Fitting a nanobody to a winged helix-turn-helix protein

A binder at this site had to cover exposed tryptophan and methionine side chains while satisfying the polar groups around them, since burying a polar group without a partner costs energy. The target was a winged helix-turn-helix domain-containing protein from a Thermoproteota archaeon. Every structure and binding outcome here was computed, and none was measured.

Target sequence: MYRSKLQICIEILCALASNGAMNLMWLRTTVELEKTHLIQHLKLLTNHNLVEKQNLGSNNGVYVVTKRGLTVLKVVSPIIKEAHKIQLRDFKAISGVLTVAGY

Starting nanobody: EVQLVESGGGLVQAGGSLRLSCAASGRTSSIKYTGWFRQAPGKERTFVARIKSSDGSTYYADSVKGRFTISRDNAKNTVYLQMNSLKPEDTAIYYCAALVRLGPGQSAEYWGQGTQVTVSS

Modelled complex:
């Protein structure tokens, strides 16, 4: 089952928004992604300040969604939902993820 | 607060089966995910399987797909891991863990003490 980069990024943002801070192990199981691929997407999100990695004196640290990341979810949600209505393939799955997360 | 207690570990020959149990108590209605993780000697802890409380959907590590089945008995607040076709490589301490909702945008993880599974050749 293939997911677009956009879908994976939205899933990560929604998981962090819904659960708060998460370590890599739980985040991986929540978004159902291999560790290497998850790290690649997290690097993209942290580079754009949508997610922040916090090292809280533990081995692995935790990830949190930033204020900018939350704003992206709120702005993107109506756009994705309209695109889903005109049956653009990738947006059906993303719209569902946004809805479950409360966006 | 959630407490998790694993049981069902033991010694078994390769090709055999075991069923692990994870009994939850406390604020069990707030559990979002329950999962099994394992740690072999000298290795880091790795994911095995998890079940989502809201709809019962499951997710497995590739190394156990087709051999292990995670399931839940809601009446007993217990999650099971049925382990079939066991291999020596499955030898590890198996941990039950839960991700628990504390409030909006807040969750915490809780862990059991672990149960030893040893698969002899």
């Amino acid at each position: 089952m293939y997911r677009s980069k956009l879908q994976i990024c939205i899933e990560i943002l929604c998981a962090l928004a819904s659960n708060g801070a998460m370590n890599l192990m739980w985040l991986r199981t929540t978004v159902e992604l291999e560790k290497t691929h998850l790290i690649q997407h997290l690097k993209l999100l942290t580079n754009h300040n949508l997610v922040e990695k916090q090292n809280l004196g533990s081995n692995n640290g935790v990830y949190v969604v930033t204020k900018r990341g939350l704003t992206v979810l709120k702005v993107v949600s109506p756009i994705i939902k309209e695109a889903h209505k005109i049956q653009l393939r990738d947006f059906k799955a993303i719209s569902g993820v946004l809805t479950v997360a409360g966006y | 607060e959630v407490q998790l207690v694993e049981s069902g570990g033991g010694l078994v020959q390769a090709g055999g089966s075991l069923r692990l149990s994870c009994a939850a108590s406390g604020r069990t209605s707030s559990i979002k995910y329950t999962g099994w993780f394992r740690q072999a000697p000298g290795k880091e802890r790795t994911f095995v399987a998890r079940i989502k409380s809201s709809d019962g959907s499951t997710y497995y590590a590739d190394s156990v797909k087709g051999r292990f089945t995670i399931s839940r008995d809601n009446a007993k607040n217990t999650v099971y891991l049925q382990m079939n076709s066991l291999k020596p490589e499955d030898t590890a301490i198996y941990y039950c863990a839960a991700l628990v909702r504390l409030g909006p945008g807040q969750s915490a993880e809780y862990w059991g003490q672990g149960t030893q599974v040893t698969v002899s050749s």

Numbering runs sequentially along each chain, not by an antibody scheme. Initially, the binder's Tyr33, Phe37, Ala97 and Leu99 surrounded target Trp26, while its Arg50 formed a salt bridge with target Glu32. Each round altered the working design, the best binder so far.

In the first round, the Tyr59→Gly + Ala97→Pro variant was predicted to bind far less avidly than the starting design. Tyr59 in CDR2 had rested against target Thr29 and Glu32, and Ala97 in CDR3 against target Trp26. No reliable complex emerged, and either the missing ring or proline's backbone constraint could have been responsible.

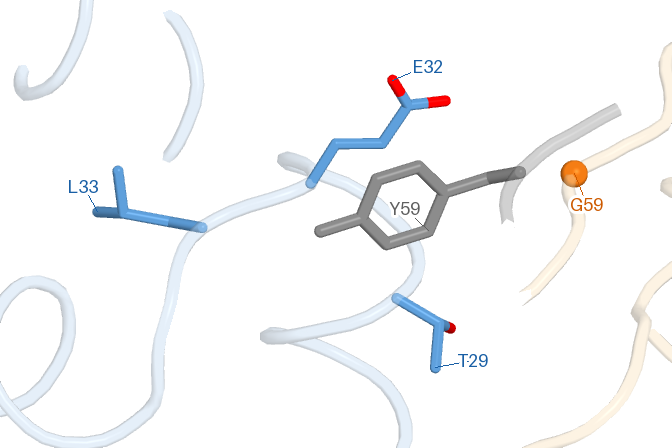
Tyr59→Gly near target Thr29, Glu32 and Leu33, with the old side chain gray, the new orange and target residues blue. Each close-up shows one of several predicted models, with close polar atoms joined by dashes; a bond that most other predictions lack is treated as absent in the text.

Next came Gly105→Leu, and predicted binding improved. This CDR3 position traded a backbone hydrogen bond with target Gly20 for one with Ala21, and its new side chain reached target Val64. Covering that nonpolar strand residue, which glycine could not do, plausibly helped, although hydrogen bonds also rearranged elsewhere. Leu105 joined the working design.

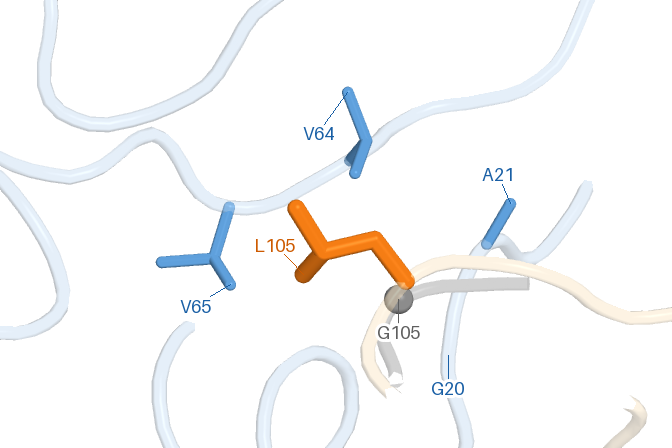
Gly105→Leu near target Gly20, Ala21, Val64 and Val65, with the old binder laid onto the new pose.

The binder with Lys52→Met + Leu99→Val fell far short of the working design in predicted binding. Lys52 in CDR2 had only grazed target Thr30, whereas Leu99 in CDR3 had covered target Met22 and Trp26. The variant gave no dependable pose to explain the loss.

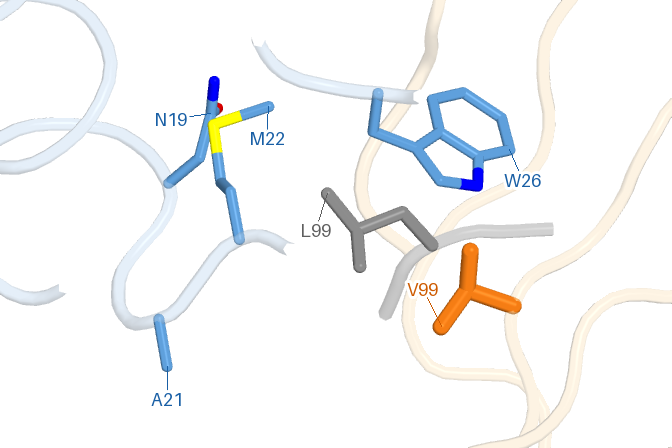
Leu99→Val near target Asn19, Ala21, Met22 and Trp26.

Leu99→Val alone was dropped, with weaker predicted binding. The shorter side chain kept target Trp26 but lost Met22, probably leaving nonpolar surface uncovered. The previous round's larger loss suggested that Met52 had also hurt in that setting.

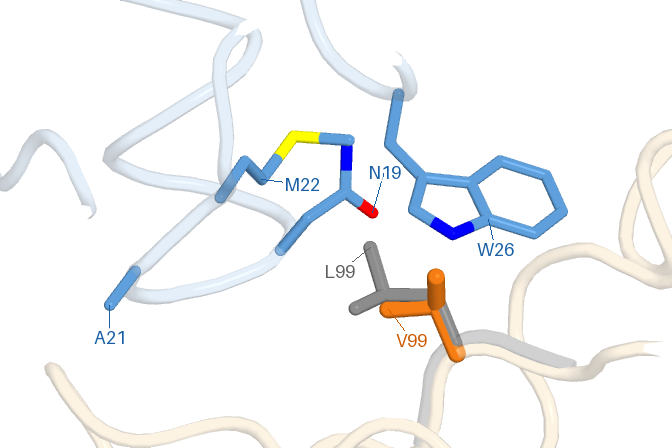
Leu99→Val beside target Asn19, Ala21, Met22 and Trp26.

The Tyr33→Ile + Leu99→Val variant was expected to bind more avidly than the working design. In CDR1, tyrosine had hydrogen-bonded to target Asn19 and Thr30 and touched Met22, Trp26 and Thr30; isoleucine kept just the packing on Trp26 and Thr30. Val99 again touched Trp26, and binder Arg50 gained a hydrogen bond to the target's Thr30 backbone. Since Val99 alone had hurt, Ile33 made the difference in this pairing, perhaps by letting the binder settle closer. Both were kept.

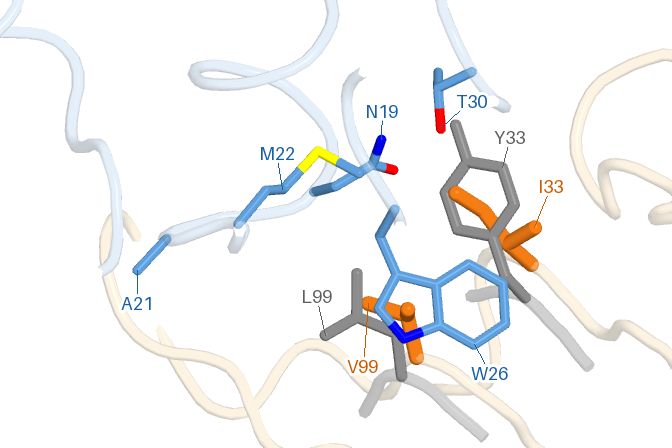
Tyr33→Ile + Leu99→Val near target Asn19, Ala21, Met22, Trp26 and Thr30.

With Thr58→Tyr + Ser107→Thr, predicted binding worsened sharply. Position 58 in CDR2 hardly met target Glu32 either way. In CDR3, Thr107 kept serine's contact with target Gly20 and hydrogen bond to the Ala21 backbone, and added packing on Ala21, but binder Leu105 lost its own bond there. The extra methyl may have crowded the loop, though neither substitution was tested alone.

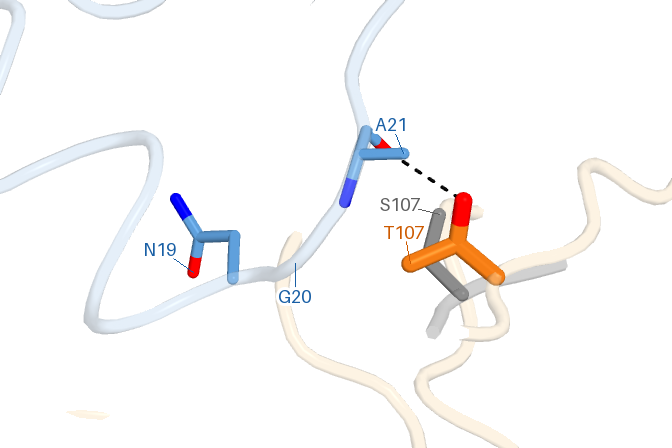
Ser107→Thr near target Asn19, Gly20 and Ala21.

The binder with Ile33→Pro was predicted to underperform the working design by a wide margin. Isoleucine had lain against target Trp26 and Thr30, while proline yielded no credible complex. Its ring, which restricts the backbone and removes the amide hydrogen, may have distorted CDR1.

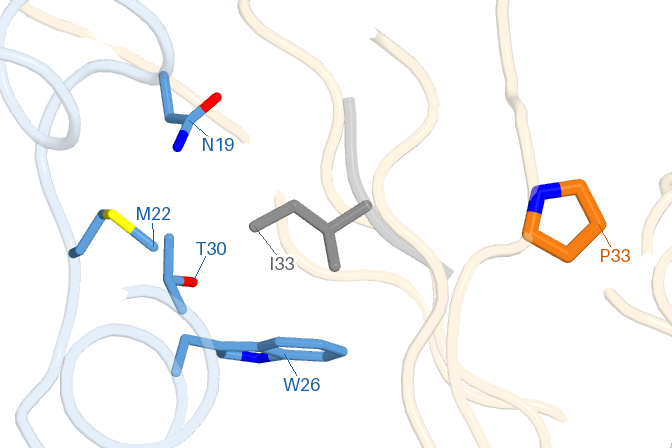
Ile33→Pro near target Asn19, Met22, Trp26 and Thr30.

Ala98→Val brought neither gain nor loss in predicted binding, and was set aside. Both side chains at this CDR3 position merely brushed target Trp26, so the added bulk apparently found little to cover.

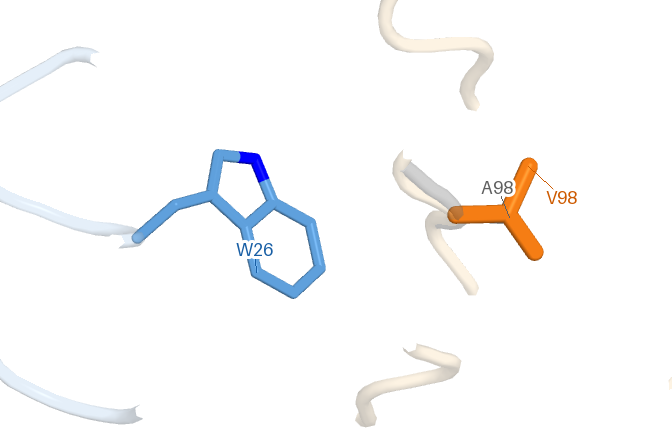
Ala98→Val near target Trp26.

The Ala98→Leu + Val99→Tyr variant was expected to bind less avidly than the working design. Leu98 stayed marginal. Tyr99 reached beyond target Trp26 to Asn19 and Met22 and hydrogen-bonded to the Ala21 and Met22 backbone, but binder Ile33 and Arg50 lost packing on target Thr30 and Thr29, respectively. New contacts at one spot may have cost fit at another.

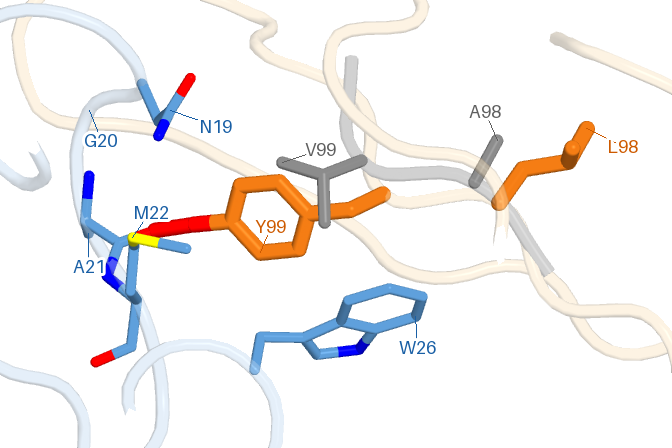
Ala98→Leu + Val99→Tyr near target Asn19, Gly20, Ala21, Met22 and Trp26.

After Lys32→Arg + Ala98→Val, predicted binding held steady. Arginine in CDR1 lay against target Asn19 as lysine had, one long cationic side chain replacing another, and Val98 remained peripheral to target Trp26. Neither was adopted.

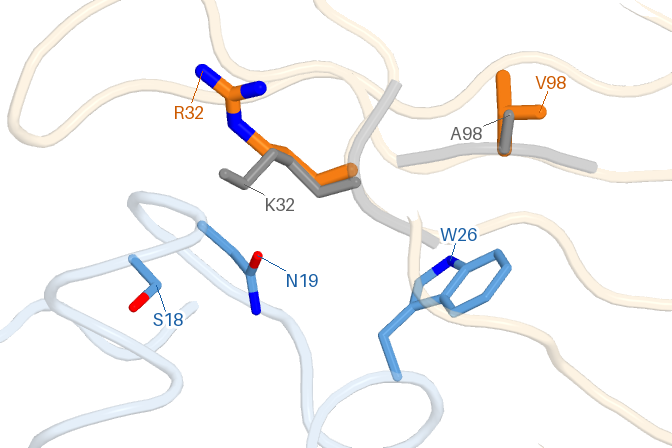
Lys32→Arg + Ala98→Val near target Ser18, Asn19 and Trp26.

The binder with Ile33→Lys + Arg101→Tyr trailed far behind the working design in predicted binding, and had no trustworthy pose. Ile33 had covered target Trp26 and Thr30, while Arg101 in CDR3 had touched target Ser18 and Asn19 and hydrogen-bonded to the Ser18 backbone. Burying a charge beside the tryptophan could have been costly, but Tyr101 might have contributed.

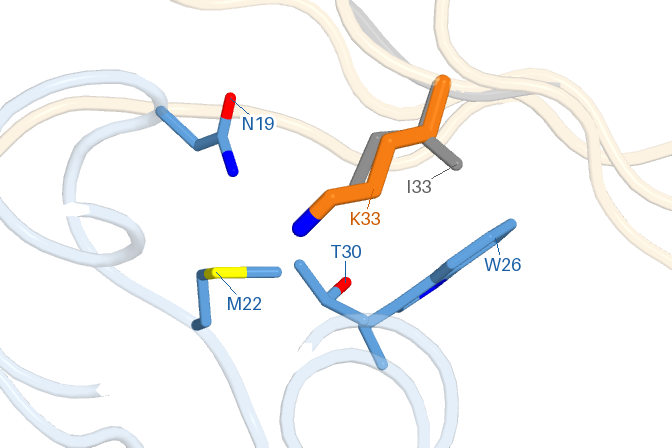
Ile33→Lys near target Asn19, Met22, Trp26 and Thr30.

Tyr59→Leu was discarded, with much weaker predicted binding. Leucine still touched target Thr29 and Glu32, but binder Arg50 lost its hydrogen bond to the target's Thr30 backbone. The flat ring may have supported that arrangement, although the contacts hardly explained so large a loss.

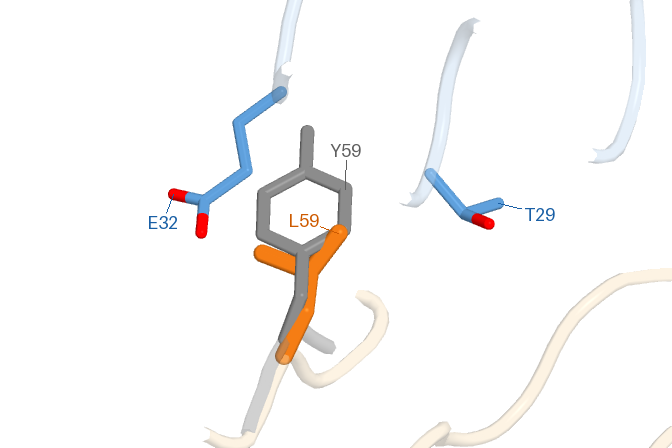
Tyr59→Leu near target Thr29 and Glu32.

The Pro104→Leu + Ser107→Phe variant was predicted to bind far less avidly than the working design. Pro104 in CDR3 had skimmed target Ala17 and Gly20; leucine made no lasting contact. Phe107 reached target Val64 and bonded through its backbone to Gln54, but serine's hydrogen bond to target Ala21 vanished. The pose shifted, and binder Arg50 lost its bond to the target's Thr29 backbone. Either added bulk or the loss of proline's stiffness could have been responsible.

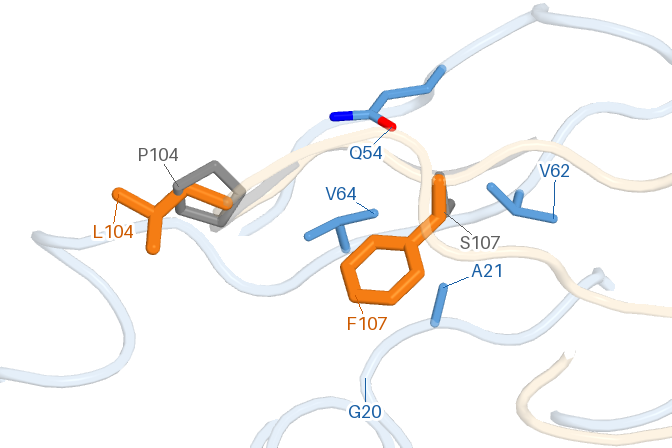
Pro104→Leu + Ser107→Phe near target Gly20, Ala21, Gln54, Val62 and Val64.

With Tyr59→Met + Val99→Ile, predicted binding fell steeply. Tyr59 had covered target Thr29 and Glu32, and Val99 target Trp26, but the variant found no convincing pose. This fitted the earlier losses on replacing Tyr59, without clearing Ile99.

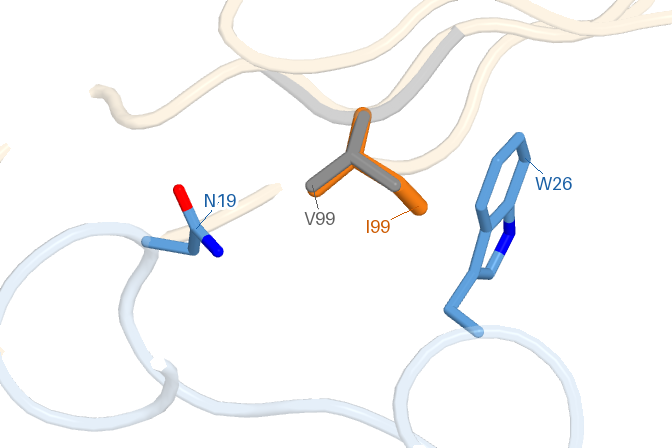
Val99→Ile near target Asn19 and Trp26.

The binder with Lys52→Met + Arg101→Leu was predicted to outbind the working design, and replaced it. Met52 kept lysine's packing on target Thr30 without its hydrogen bond to that residue's backbone. Leu101 gave up arginine's bond to target Ser18 and only skimmed the Ser18 to Gly20 stretch. Meanwhile, binder Leu105 gained target Ala17 and Val65, and binder Ile33 traded target Thr30 for Asn19. Shedding charges may have eased burial and improved nonpolar packing, but neither substitution could be credited alone, and Met52 had looked unfavorable earlier.

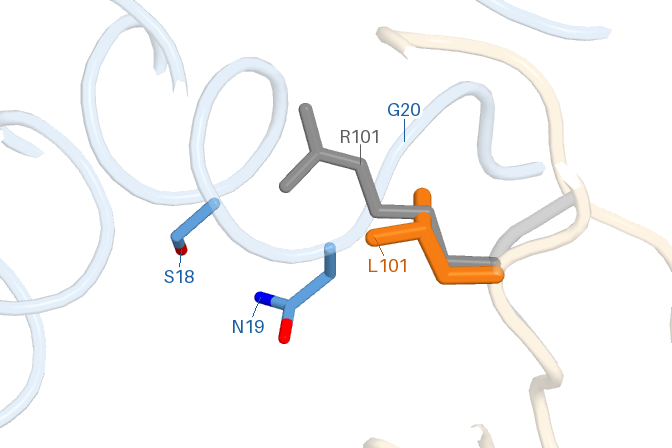
Arg101→Leu near target Ser18, Asn19 and Gly20, with the old binder laid onto the new pose.

Ala108→Ser left predicted binding about level and was not kept. Neither side chain at this CDR3 position consistently touched the target, so the hydroxyl apparently had no partner there.

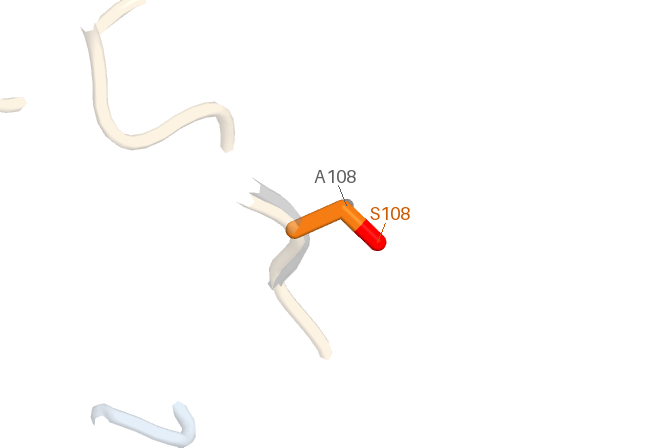
Ala108→Ser, with no target residue close enough to draw.

The Lys32→Arg + Val100→Ala variant was expected to bind about as well as the working design, which stayed unchanged. Arg32 again preserved the contact with target Asn19, and position 100 in CDR3 made no sustained target contact before or after.

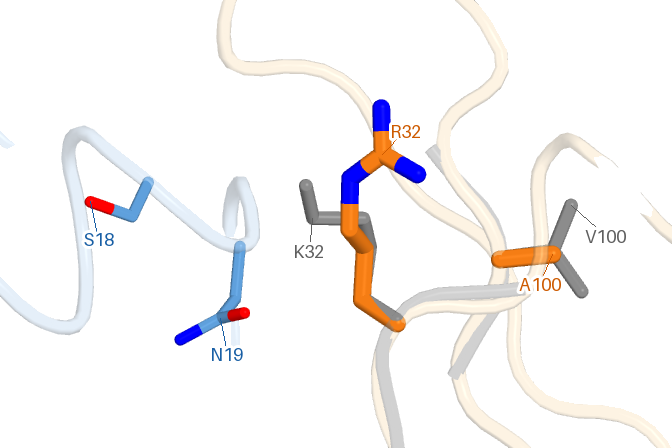
Lys32→Arg + Val100→Ala near target Ser18 and Asn19.

The best design overall carried Tyr33→Ile + Lys52→Met + Leu99→Val + Arg101→Leu + Gly105→Leu. It had a confidently modelled interface and was predicted to bind far better than the start.

Final nanobody: EVQLVESGGGLVQAGGSLRLSCAASGRTSSIKITGWFRQAPGKERTFVARIMSSDGSTYYADSVKGRFTISRDNAKNTVYLQMNSLKPEDTAIYYCAAVVLLGPLQSAEYWGQGTQVTVSS

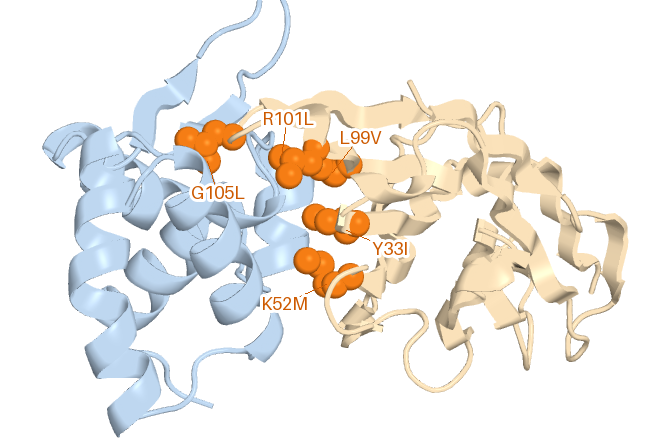
The final complex, with the target pale blue, the binder pale orange and side chains that differ from the start as orange spheres.

The predictions favored nonpolar cover for target Met25 and Trp26, supplied by binder Ile33, Val99 and Ala97 with framework Phe37 and Trp111. Val99 was favorable only in combination with Ile33. Around target Thr29, Thr30 and Glu32, they favored aromatic Tyr59 beside Arg50's salt bridge and backbone hydrogen bonds, with Phe47 and Met52 adding packing. They also favored hydrophobic Leu105 against target Ala17 and Val65, with its backbone and small, polar Ser107 bonding to target Ala21. Binder Glu109 supplied hydrogen bonds to target Asn23 and Trp26.

Conservative changes at binder positions 32, 98, 100 and 108 offered no predicted gain. The predictions argued against proline at 33 or losing the ring at 59 and, less certainly because these came in pairs, against lysine at 33, proline at 97, tyrosine at 99 or extra bulk at 107.